The target is PriC from Motilimonas, a primosomal protein of the kind that helps bacteria restart stalled DNA replication. The binding site is a largely hydrophobic surface formed by its helices and its N-terminal tail.

Target sequence: MVDISQLSTRLAQLTQQCQTLDNQLTAQQRENFHFNKSLFAKPEKSLTGYCNQVGKRIKDLEQALTEGVSNQLIAHRCEALADQFAGLLKLVAQAQKGNGQLFSHHPAPEEKKLYQKLQKQYEYERRLEQMLAHSKQQGARLVGAEKRSAQQATKTLEGRLERCKTATFAVELAIREFESSSAFIGNF

The starting design is a 64-residue minibinder: SPKPSPEQRVAVATLMTSVMIDLGEEITPEELFGVFEGPDDDDRRLLERTREEVYEEDRRRRAQ

Predicted starting complex, target first:
Amino acid sequence: MVDISQLSTRLAQLTQQCQTLDNQLTAQQRENFHFNKSLFAKPEKSLTGYCNQVGKRIKDLEQALTEGVSNQLIAHRCEALADQFAGLLKLVAQAQKGNGQLFSHHPAPEEKKLYQKLQKQYEYERRLEQMLAHSKQQGARLVGAEKRSAQQATKTLEGRLERCKTATFAVELAIREFESSSAFIGNF
Amino acid sequence: SPKPSPEQRVAVATLMTSVMIDLGEEITPEELFGVFEGPDDDDRRLLERTREEVYEEDRRRRAQ
């Protein structure tokens, strides 16, 4: 069994930093944390509050691993926790630079590029899924060595689709990180 | 506790690598896999692959 207790240890250290940062932020700055419901269950008025939500997700993952829930649920919870942790670290970094100069970000061209890239990634996924379906159909009509060769080509397309999905996820993460940063920056 | 599947090992390794890179820290195969059986060459290669994959995704994001 892989050990995730290092996440709890690192989160405890980060929570101490967040407590210090929360003491340095004004009440207005804390009121202006943008709530991103794709990452967090409820709005918080402090960085420490968001740390507690991440801590709960770590405990839920530990329990899921112990209970032996499905591989799909474990993978989903790992992805969600990684996203939530990345979002928290972005908020912390912005707060650490929070003397005003650091968070004036004007997103128009770069944000638009991220959404355009996401649209292209979904199109690539669709194309690869269609190519994969066609390849499987063609291979089903073959026998012997030709069938085995076609099955290898299908396996190659499956690998390309998986890499494409990974790239799509990275763009989704970049957008989530950007939205969290923009919400924080807009109040500094 | 149940024995983790290969899929669970990959998912957790990716999670740990992703978070540690974001923190600017390293995780060794022993820290990640040492609970059961200690790391072997496959575990070390898995950690290397997940680290490379996460760095490559991060680099593509920043290069835009």
């Amino acid at each position: 069994m892989v050990d995730i207790s290092q996440l709890s240890t690192r989160l405890a250290q980060l929570t101490q930093q967040c407590q210090t940062l929360d003491n340095q932020l004004t009440a207005q700055q804390r009121e202006n944390f943008h709530f991103n419901k794709s990452l967090f269950a409820k709005p918080e008025k402090s960085l420490t509050g968001y740390c507690n939500q991440v801590g709960k997700r770590i405990k839920d993952l530990e329990q899921a691993l112990t209970e032996g829930v499905s591989n799909q649920l474990i993978a989903h919870r790992c992805e969600a926790l990684a996203d939530q942790f990345a979002g928290l670290l972005k908020l912390v970094a912005q707060a650490q630079k929070g003397n005003g100069q650091l968070f004036s970000h004007h997103p128009a061209p770069e944000e638009k590029k991220l959404y355009q890239k996401l649209q292209k990634q979904y199109e690539y996924e669709r194309r690869l899924e269609q190519m994969l379906a066609h390849s499987k159909q063609q291979g089903a009509r073959l026998v012997g060595a030709e069938k085995r060769s076609a099955q290898q080509a299908t396996k190659t397309l499956e690998g390309r689709l998986e890499r494409c999905k990974t790239a799509t996820f990275a763009v989704e993460l970049a957008i989530r990180e950007f939205e969290s940063s923009s919400a924080f920056i807009g109040n500094f | 506790s149940p024995k983790p599947s290969p899929e669970q090992r990959v998912a957790v390794a990716t999670l740990m690598t992703s978070v540690m890179i974001d923190l600017g820290e390293e995780i060794t195969p022993e820290e990640l896999f040492g609970v059961f059986e200690g790391p072997d060459d496959d575990d070390r290669r898995l950690l290397e692959r997940t680290r490379e994959e996460v760095y490559e995704e991060d680099r593509r994001r920043r290069a835009q």

No experiment stands behind what follows, since the structures and the effects on binding are all computed.

The binder's first helix lies along the site. Its Ala11, Val12, Leu15, Met16, Val19 and Leu23 meet target side chains such as Leu7, Leu65, Cys78, Leu81, Phe85 and Leu89. At one end, binder Ser5 and Gln8 hydrogen-bond to target Asn71; at the other, binder Glu25 forms a salt bridge with target Arg10.

Each variant is compared with the parent, the best design up to that point. All replacements are in the binder.

## Positions 15 and 60

What follows from changing leucine 15 to glutamate and arginine 60 to histidine? Leu15 sits among target Leu7, Cys78, Leu81 and Ala82, while Arg60, in the third helix, has no lasting contact.

The variant ranks worse, and no reliable pose emerges. Burying a carboxylate among nonpolar groups is costly, so Glu15 is the likelier cause.

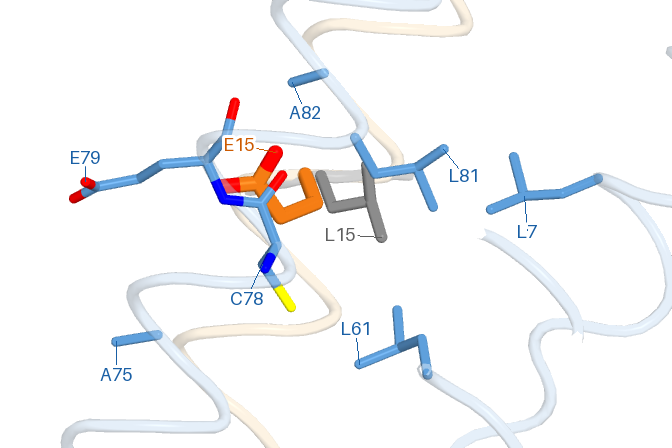
Leucine 15 to glutamate, overlaid on the parent's pose near target Leu7, Cys78, Leu81 and Ala82, with the old side chain gray, the new orange and target residues blue. Only one of the repeated predictions is pictured each time, with dashes for its possible hydrogen bonds; a bond that most other predictions lack is treated as absent in the text.

## Positions 22 and 33

How about aspartate 22 to leucine with phenylalanine 33 to proline? Asp22, in the first helix, only grazes target Ala86 and Leu89; Phe33, in the second, rests on target Val2.

Predicted affinity rises, and this variant becomes the parent. Leu22 packs against Ala86, while Pro33 makes no regular contact. Leucine plausibly suits this nonpolar patch better than an acid does, but the binder also shifts its pose, and neither replacement can claim the gain alone.

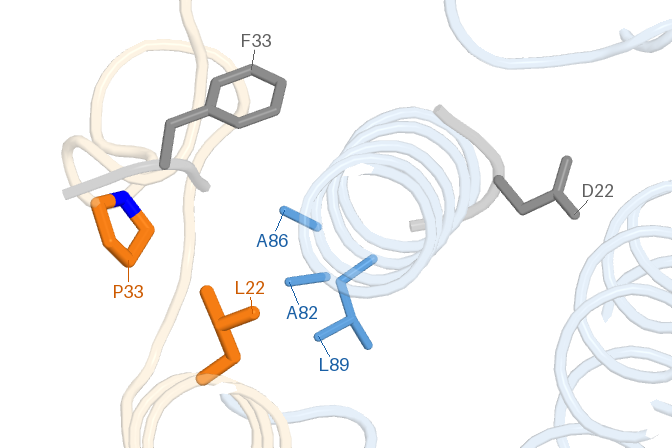
Aspartate 22 to leucine and phenylalanine 33 to proline, with the old binder overlaid on the new pose beside target Ala82, Ala86 and Leu89.

## Positions 11 and 36

Suppose we change alanine 11 to isoleucine and phenylalanine 36 to isoleucine? Ala11 faces target Ala75 and Cys78, and Phe36, in a loop, now touches target Leu39 and Asp83.

The variant ranks far worse and has no dependable pose. A branched side chain may not fit where alanine lets the helices approach closely, though Ile36 could contribute too.

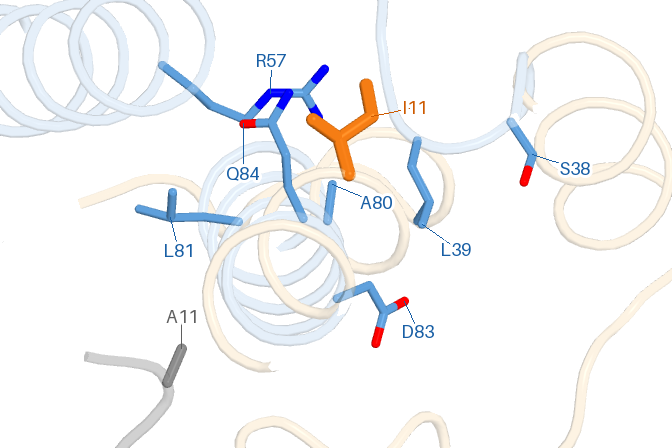
Alanine 11 to isoleucine, overlaid on the parent's pose, with target Leu39, Ala80, Leu81 and Asp83.

## Positions 9 and 10

What of arginine 9 to methionine and valine 10 to alanine? In this parent's pose, Arg9 lies against target Met1 and Tyr122 and forms a salt bridge with Glu125. Val10 touches target Tyr122 and Glu123.

Predicted affinity falls sharply, leaving the binder's placement uncertain. Methionine cannot keep the charge pair and alanine offers less packing surface; either loss could matter.

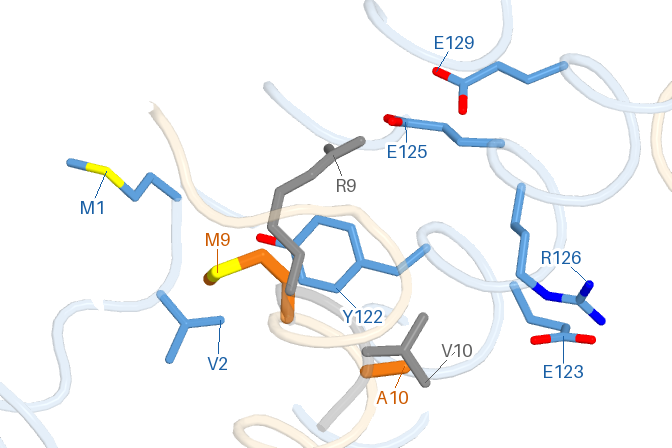
Arginine 9 to methionine and valine 10 to alanine near target Met1, Tyr122, Glu123 and Glu125.

## Positions 23 and 47

What happens with leucine 23 to alanine and leucine 47 to valine? Leu23 reaches target Arg10, Leu89, Phe103 and Pro107, whereas Leu47, in the third helix, stays clear of the target.

This variant is predicted to bind more weakly. The pose moves, Ala23 merely brushes target His106 and Pro107, and Val47 remains uninvolved. A methyl group is probably too short to replace leucine's packing.

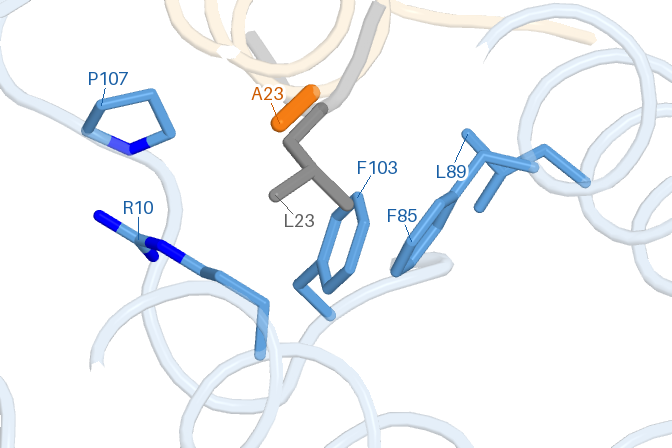
Leucine 23 to alanine beside target Arg10, Leu89, Phe103 and Pro107.

## Positions 19 and 47

How does the design respond to valine 19 to glutamate and leucine 47 to histidine? Val19 nestles against target Leu7 and Phe85; Leu47 has no stable target contact.

The result is far inferior by the score, with no trustworthy pose. A charge facing leucine and phenylalanine is the obvious suspect, although His47 might also disturb the binder's own fold.

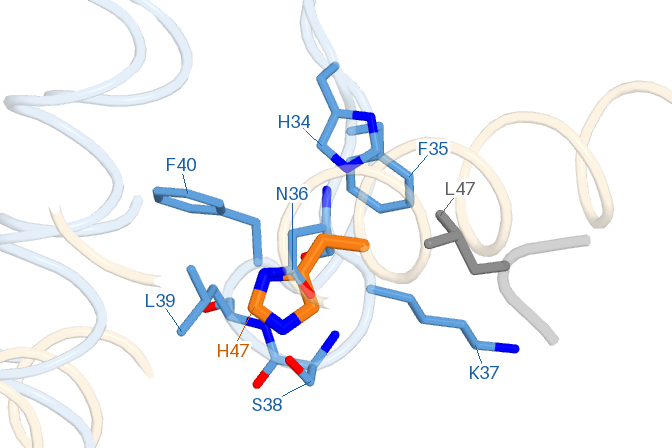
Leucine 47 to histidine, overlaid on the parent's pose, with target His34 through Phe40.

## Positions 15 and 27

And leucine 15 to arginine with isoleucine 27 to valine? Leu15 occupies the pocket of target Leu7, Cys78, Leu81 and Ala82, and the loop residue Ile27 touches target Leu89.

Predicted affinity decreases greatly, and the complex is not modelled reliably. Both charges have now fared badly at position 15, suggesting that the pocket wants a nonpolar occupant. The share due to Val27 is unknown.

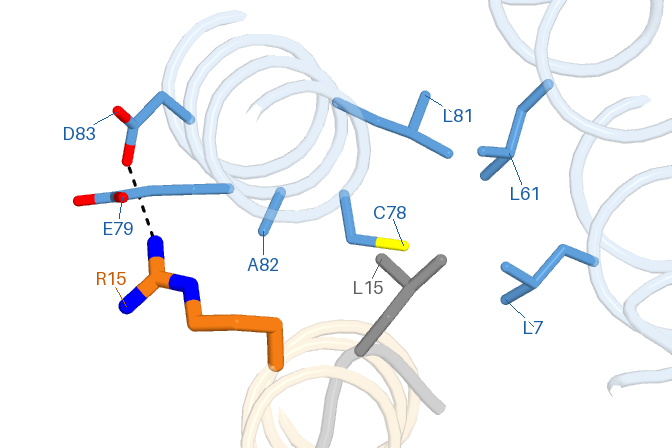
Leucine 15 to arginine among target Leu7, Cys78, Leu81 and Ala82.

## Positions 9 and 26

What if we swap charges, arginine 9 to glutamate and glutamate 26 to arginine? Arg9 pairs with target Glu125 and touches Met1 and Tyr122, while Glu26, in a loop, has no steady partner.

The variant ranks much worse and finds no convincing pose. Losing arginine's contacts may be enough to explain this, and Glu9 could additionally repel Glu125.

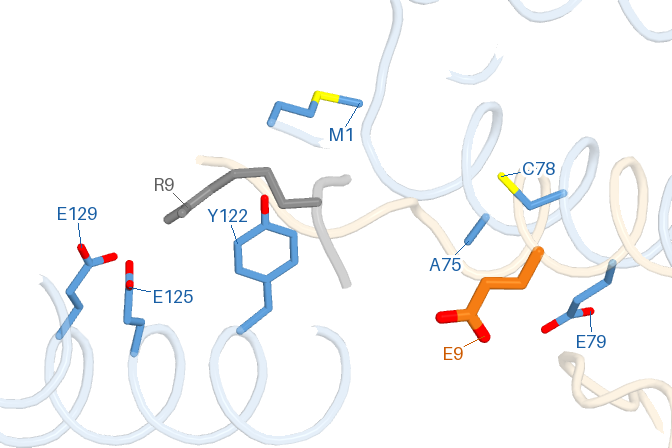
Arginine 9 to glutamate, overlaid on the parent's pose near target Met1, Tyr122 and Glu125.

## Positions 9 and 32

What do arginine 9 to phenylalanine and leucine 32 to phenylalanine bring? Arg9 has the contacts just described, and Leu32, in the second helix, leans on target Lys90.

Predicted binding is far weaker, with the pose unresolved. Every variant lacking Arg9 has lost the salt bridge and ranked poorly, which hints that this pose depends on it. Each, however, carries a second replacement.

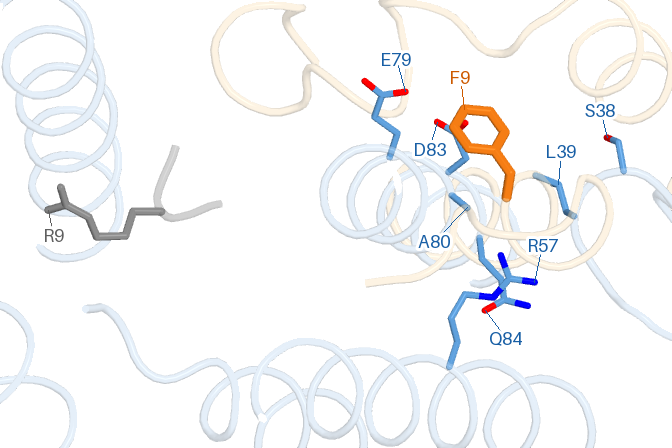
Arginine 9 to phenylalanine, overlaid on the parent's pose, with target Leu39, Arg57, Glu79 and Asp83.

## Positions 23 and 25

Where do leucine 23 to serine and glutamate 25 to asparagine take us? Leu23 contacts target Arg10, Leu89, Phe103 and Pro107. In this parent, Glu25 has no persistent contact.

Predicted affinity falls steeply, and no pose is well supported. Like alanine, serine gives up leucine's hydrophobic reach, which probably accounts for part of the loss.

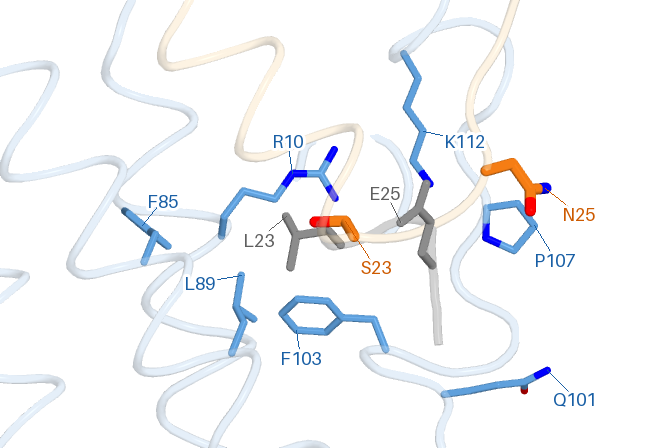
Leucine 23 to serine and glutamate 25 to asparagine near target Arg10, Leu89, Phe103 and Pro107.

## Positions 19 and 26

What should we expect from valine 19 to proline and glutamate 26 to lysine? Val19 meets target Leu7 and Phe85, and Glu26 is away from the interface.

The variant ranks far worse, without a settled pose. Proline lacks the backbone NH that a helix needs and may distort this one. As with glutamate, valine's fit against the target is probably lost.

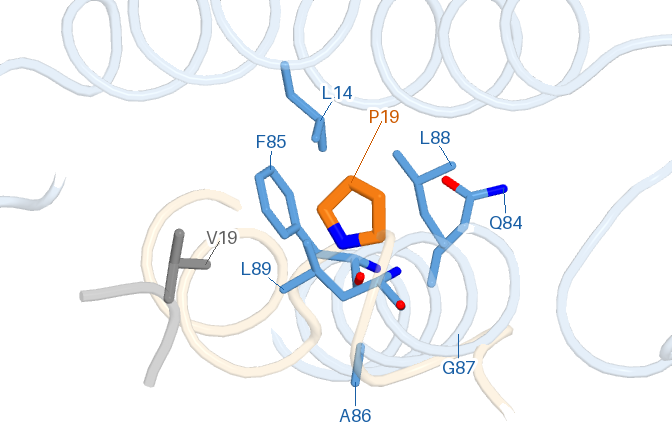
Valine 19 to proline, overlaid on the parent's pose near target Phe85, Ala86 and Leu89.

## Positions 33 and 43

What comes of proline 33 to tyrosine and aspartate 43 to glutamate? These residues lie in the second and third helices, and neither holds a contact with the target.

The variant is far superior by the score and becomes the parent. The pose shifts again, yet neither new residue steadily touches the target, so their contacts do not explain the gain. Both favor helices more than the residues they replace and might steady the binder's fold.

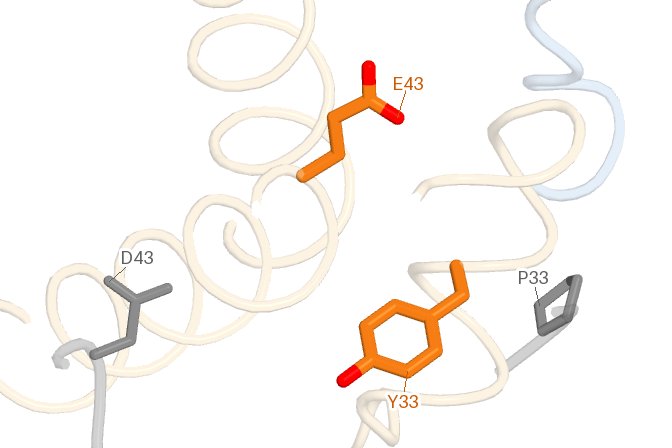
Proline 33 to tyrosine and aspartate 43 to glutamate, with the old binder overlaid on the new pose and no target residue near enough to draw.

## Positions 7 and 15

How do glutamate 7 to serine and leucine 15 to tyrosine fare? Glu7 touches and hydrogen-bonds to target Asn71, and Leu15 still sits among target Leu7, Cys78, Leu81 and Ala82.

Predicted affinity decreases markedly, and the model cannot place the binder with confidence. Tyrosine brings bulk and a hydroxyl to a pocket that may tolerate neither, though Ser7 cannot be cleared.

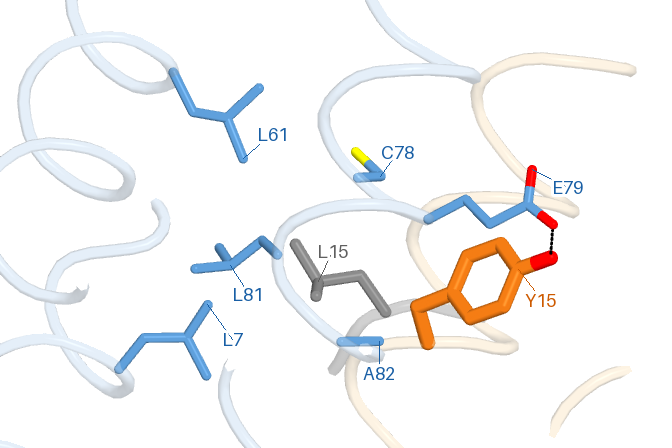
Leucine 15 to tyrosine among target Leu7, Leu61, Cys78, Leu81 and Ala82.

## Positions 7 and 37

What about glutamate 7 to leucine and glutamate 37 to aspartate? Glu7 has its hydrogen bond to target Asn71, while Glu37, in a loop, bonds to target Met1 backbone to backbone.

The ranking is about the same, so the parent stays. Leu7 of the binder still packs against Asn71 without the hydrogen bond, which therefore seems dispensable. Asp37 keeps the backbone link.

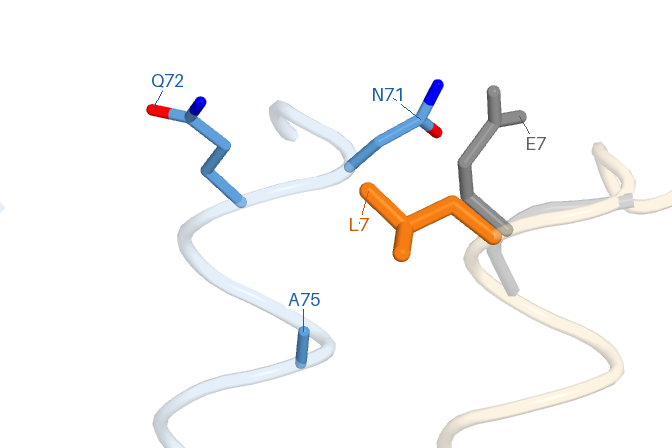
Glutamate 7 to leucine beside target Asn71, Gln72 and Ala75.

## Positions 16 and 37

What is the effect of methionine 16 to tryptophan and glutamate 37 to tyrosine? Met16 covers target Ile4 and Leu7, and Glu37 holds the backbone of target Met1.

The variant ranks worse. Trp16 adds target Gln6 to its neighbors, and Tyr37 lies along Met1, Val2 and Asp3 without the backbone bond. Binder Gln8 gains a hydrogen bond to the backbone of target Val69, but binder Val12 loses target Val2. The large rings may unsettle the target's tail despite touching more of it.

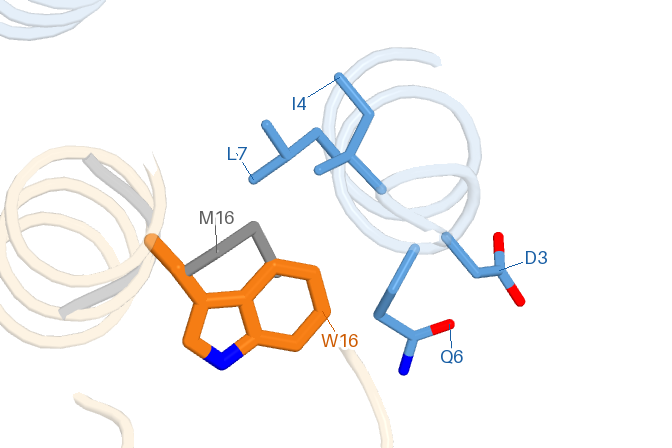
Methionine 16 to tryptophan beside target Asp3, Ile4, Gln6 and Leu7.

## Positions 3 and 37

How do lysine 3 to arginine and glutamate 37 to aspartate compare with the parent? Lys3, in the opening loop, has no regular contact; Glu37 makes its backbone bond to target Met1.

Predicted affinity is essentially unchanged, and the parent is kept. Arg3 stays off the target and Asp37 again preserves the bond, as is reasonable for a main-chain interaction.

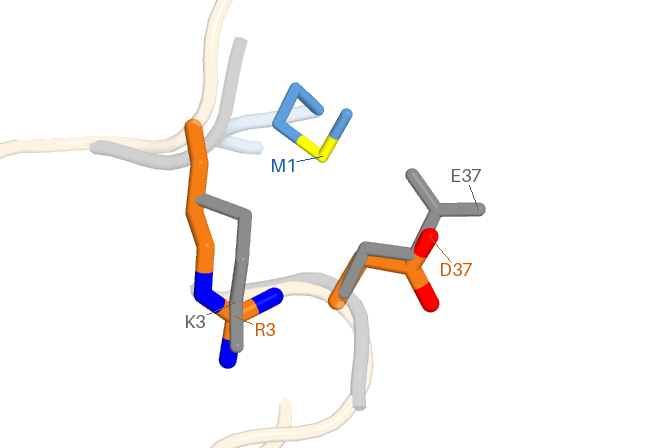
Glutamate 37 to aspartate and lysine 3 to arginine, with target Met1.

## Positions 15 and 25

What happens on changing leucine 15 to phenylalanine and glutamate 25 to arginine? Leu15 fills its usual pocket, and in this parent Glu25 packs against target Arg10 and forms a salt bridge with it.

The variant is predicted to bind far more weakly. Phe15 keeps leucine's neighbors and reaches target Leu61, and binder Val19 gains target Ala82, but binder Ala11 and Val12 lose target Cys78 and Val2, respectively. Arg25 now puts a positive charge beside Arg10. Repulsion and a ring that nudges the helix could both contribute.

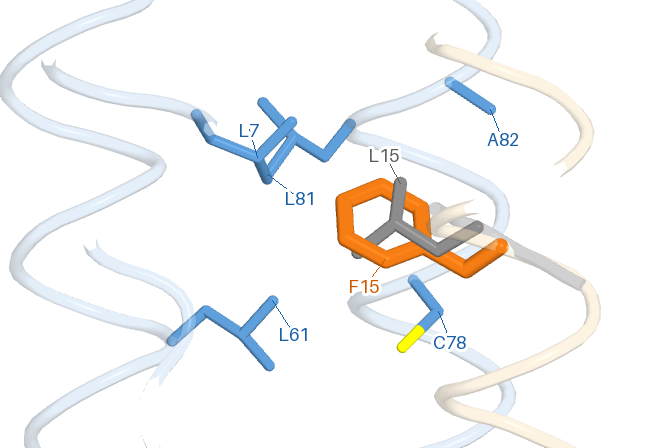
Leucine 15 to phenylalanine among target Leu7, Leu61, Cys78, Leu81 and Ala82.

## Positions 15 and 36

What do we get from leucine 15 to methionine and phenylalanine 36 to isoleucine? Leu15 touches target Leu7, Cys78, Leu81 and Ala82, and Phe36 now rests on target Val2.

Predicted affinity falls. Met15 loses Ala82, while Ile36 keeps Val2. Binder Val19 picks up Ala82 and binder Gln8 gains contacts with target Val69 and Asn71, but binder Val12 again parts from Val2. Leucine's branched shape may fit the pocket better, although Ile36 has also appeared only in poorer variants.

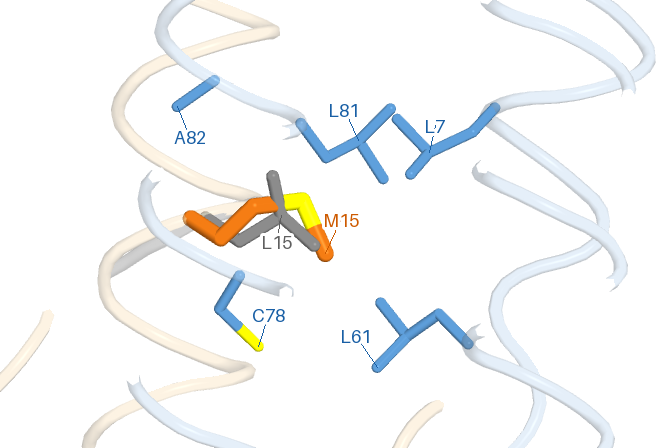
Leucine 15 to methionine among target Leu7, Leu61, Cys78, Leu81 and Ala82.

## The best design and the target's preferences

The best design is the variant that introduced Tyr33 and Glu43 while retaining Leu22. It ranks far better than the start, and its interface is predicted with confidence.

Its sequence is: SPKPSPEQRVAVATLMTSVMILLGEEITPEELYGVFEGPDDDERRLLERTREEVYEEDRRRRAQ

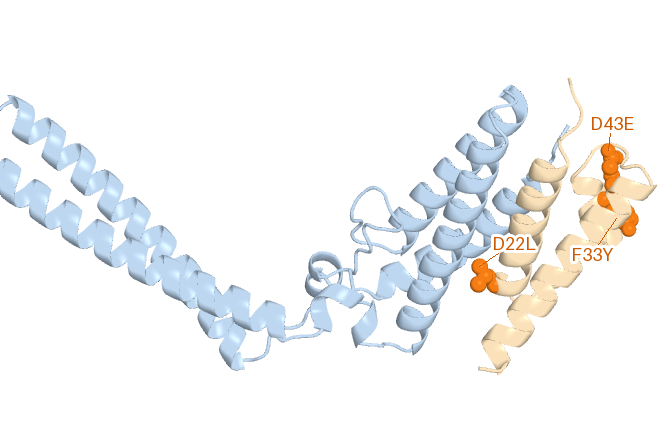
The whole final complex, with the target pale blue, the binder pale orange and side chains that differ from the start as orange spheres.

So what does this target want? With the caution that replacements always came in pairs, the predictions favor a helix with a closely fitted nonpolar face. At its center is binder Leu15, against target Leu7, Cys78, Leu81 and Ala82; every variant with a charged, aromatic or methionine substitute ranks lower. Around it, they favor a small residue at binder position 11, valine at 19, and leucines at 22 and 23, facing target Phe85, Ala86 and Leu89. Binder Val12 and Met16 extend this face toward the target's tail.

At the edges, the favored design pairs binder Glu25 with target Arg10, bonds binder Ser5 and Gln8 to target Asn71, and holds the tail through the backbones of binder Val35 and Glu37. Binder position 7 accepts leucine and 37 accepts aspartate. Tyr33 and Glu43 are worth keeping together, though their role is unexplained, and Arg9 appears important in the intermediate pose.

The predictions argue against charge or extra bulk in the hydrophobic center, proline within the binding helix, a short side chain at position 23, and a positive charge beside target Arg10.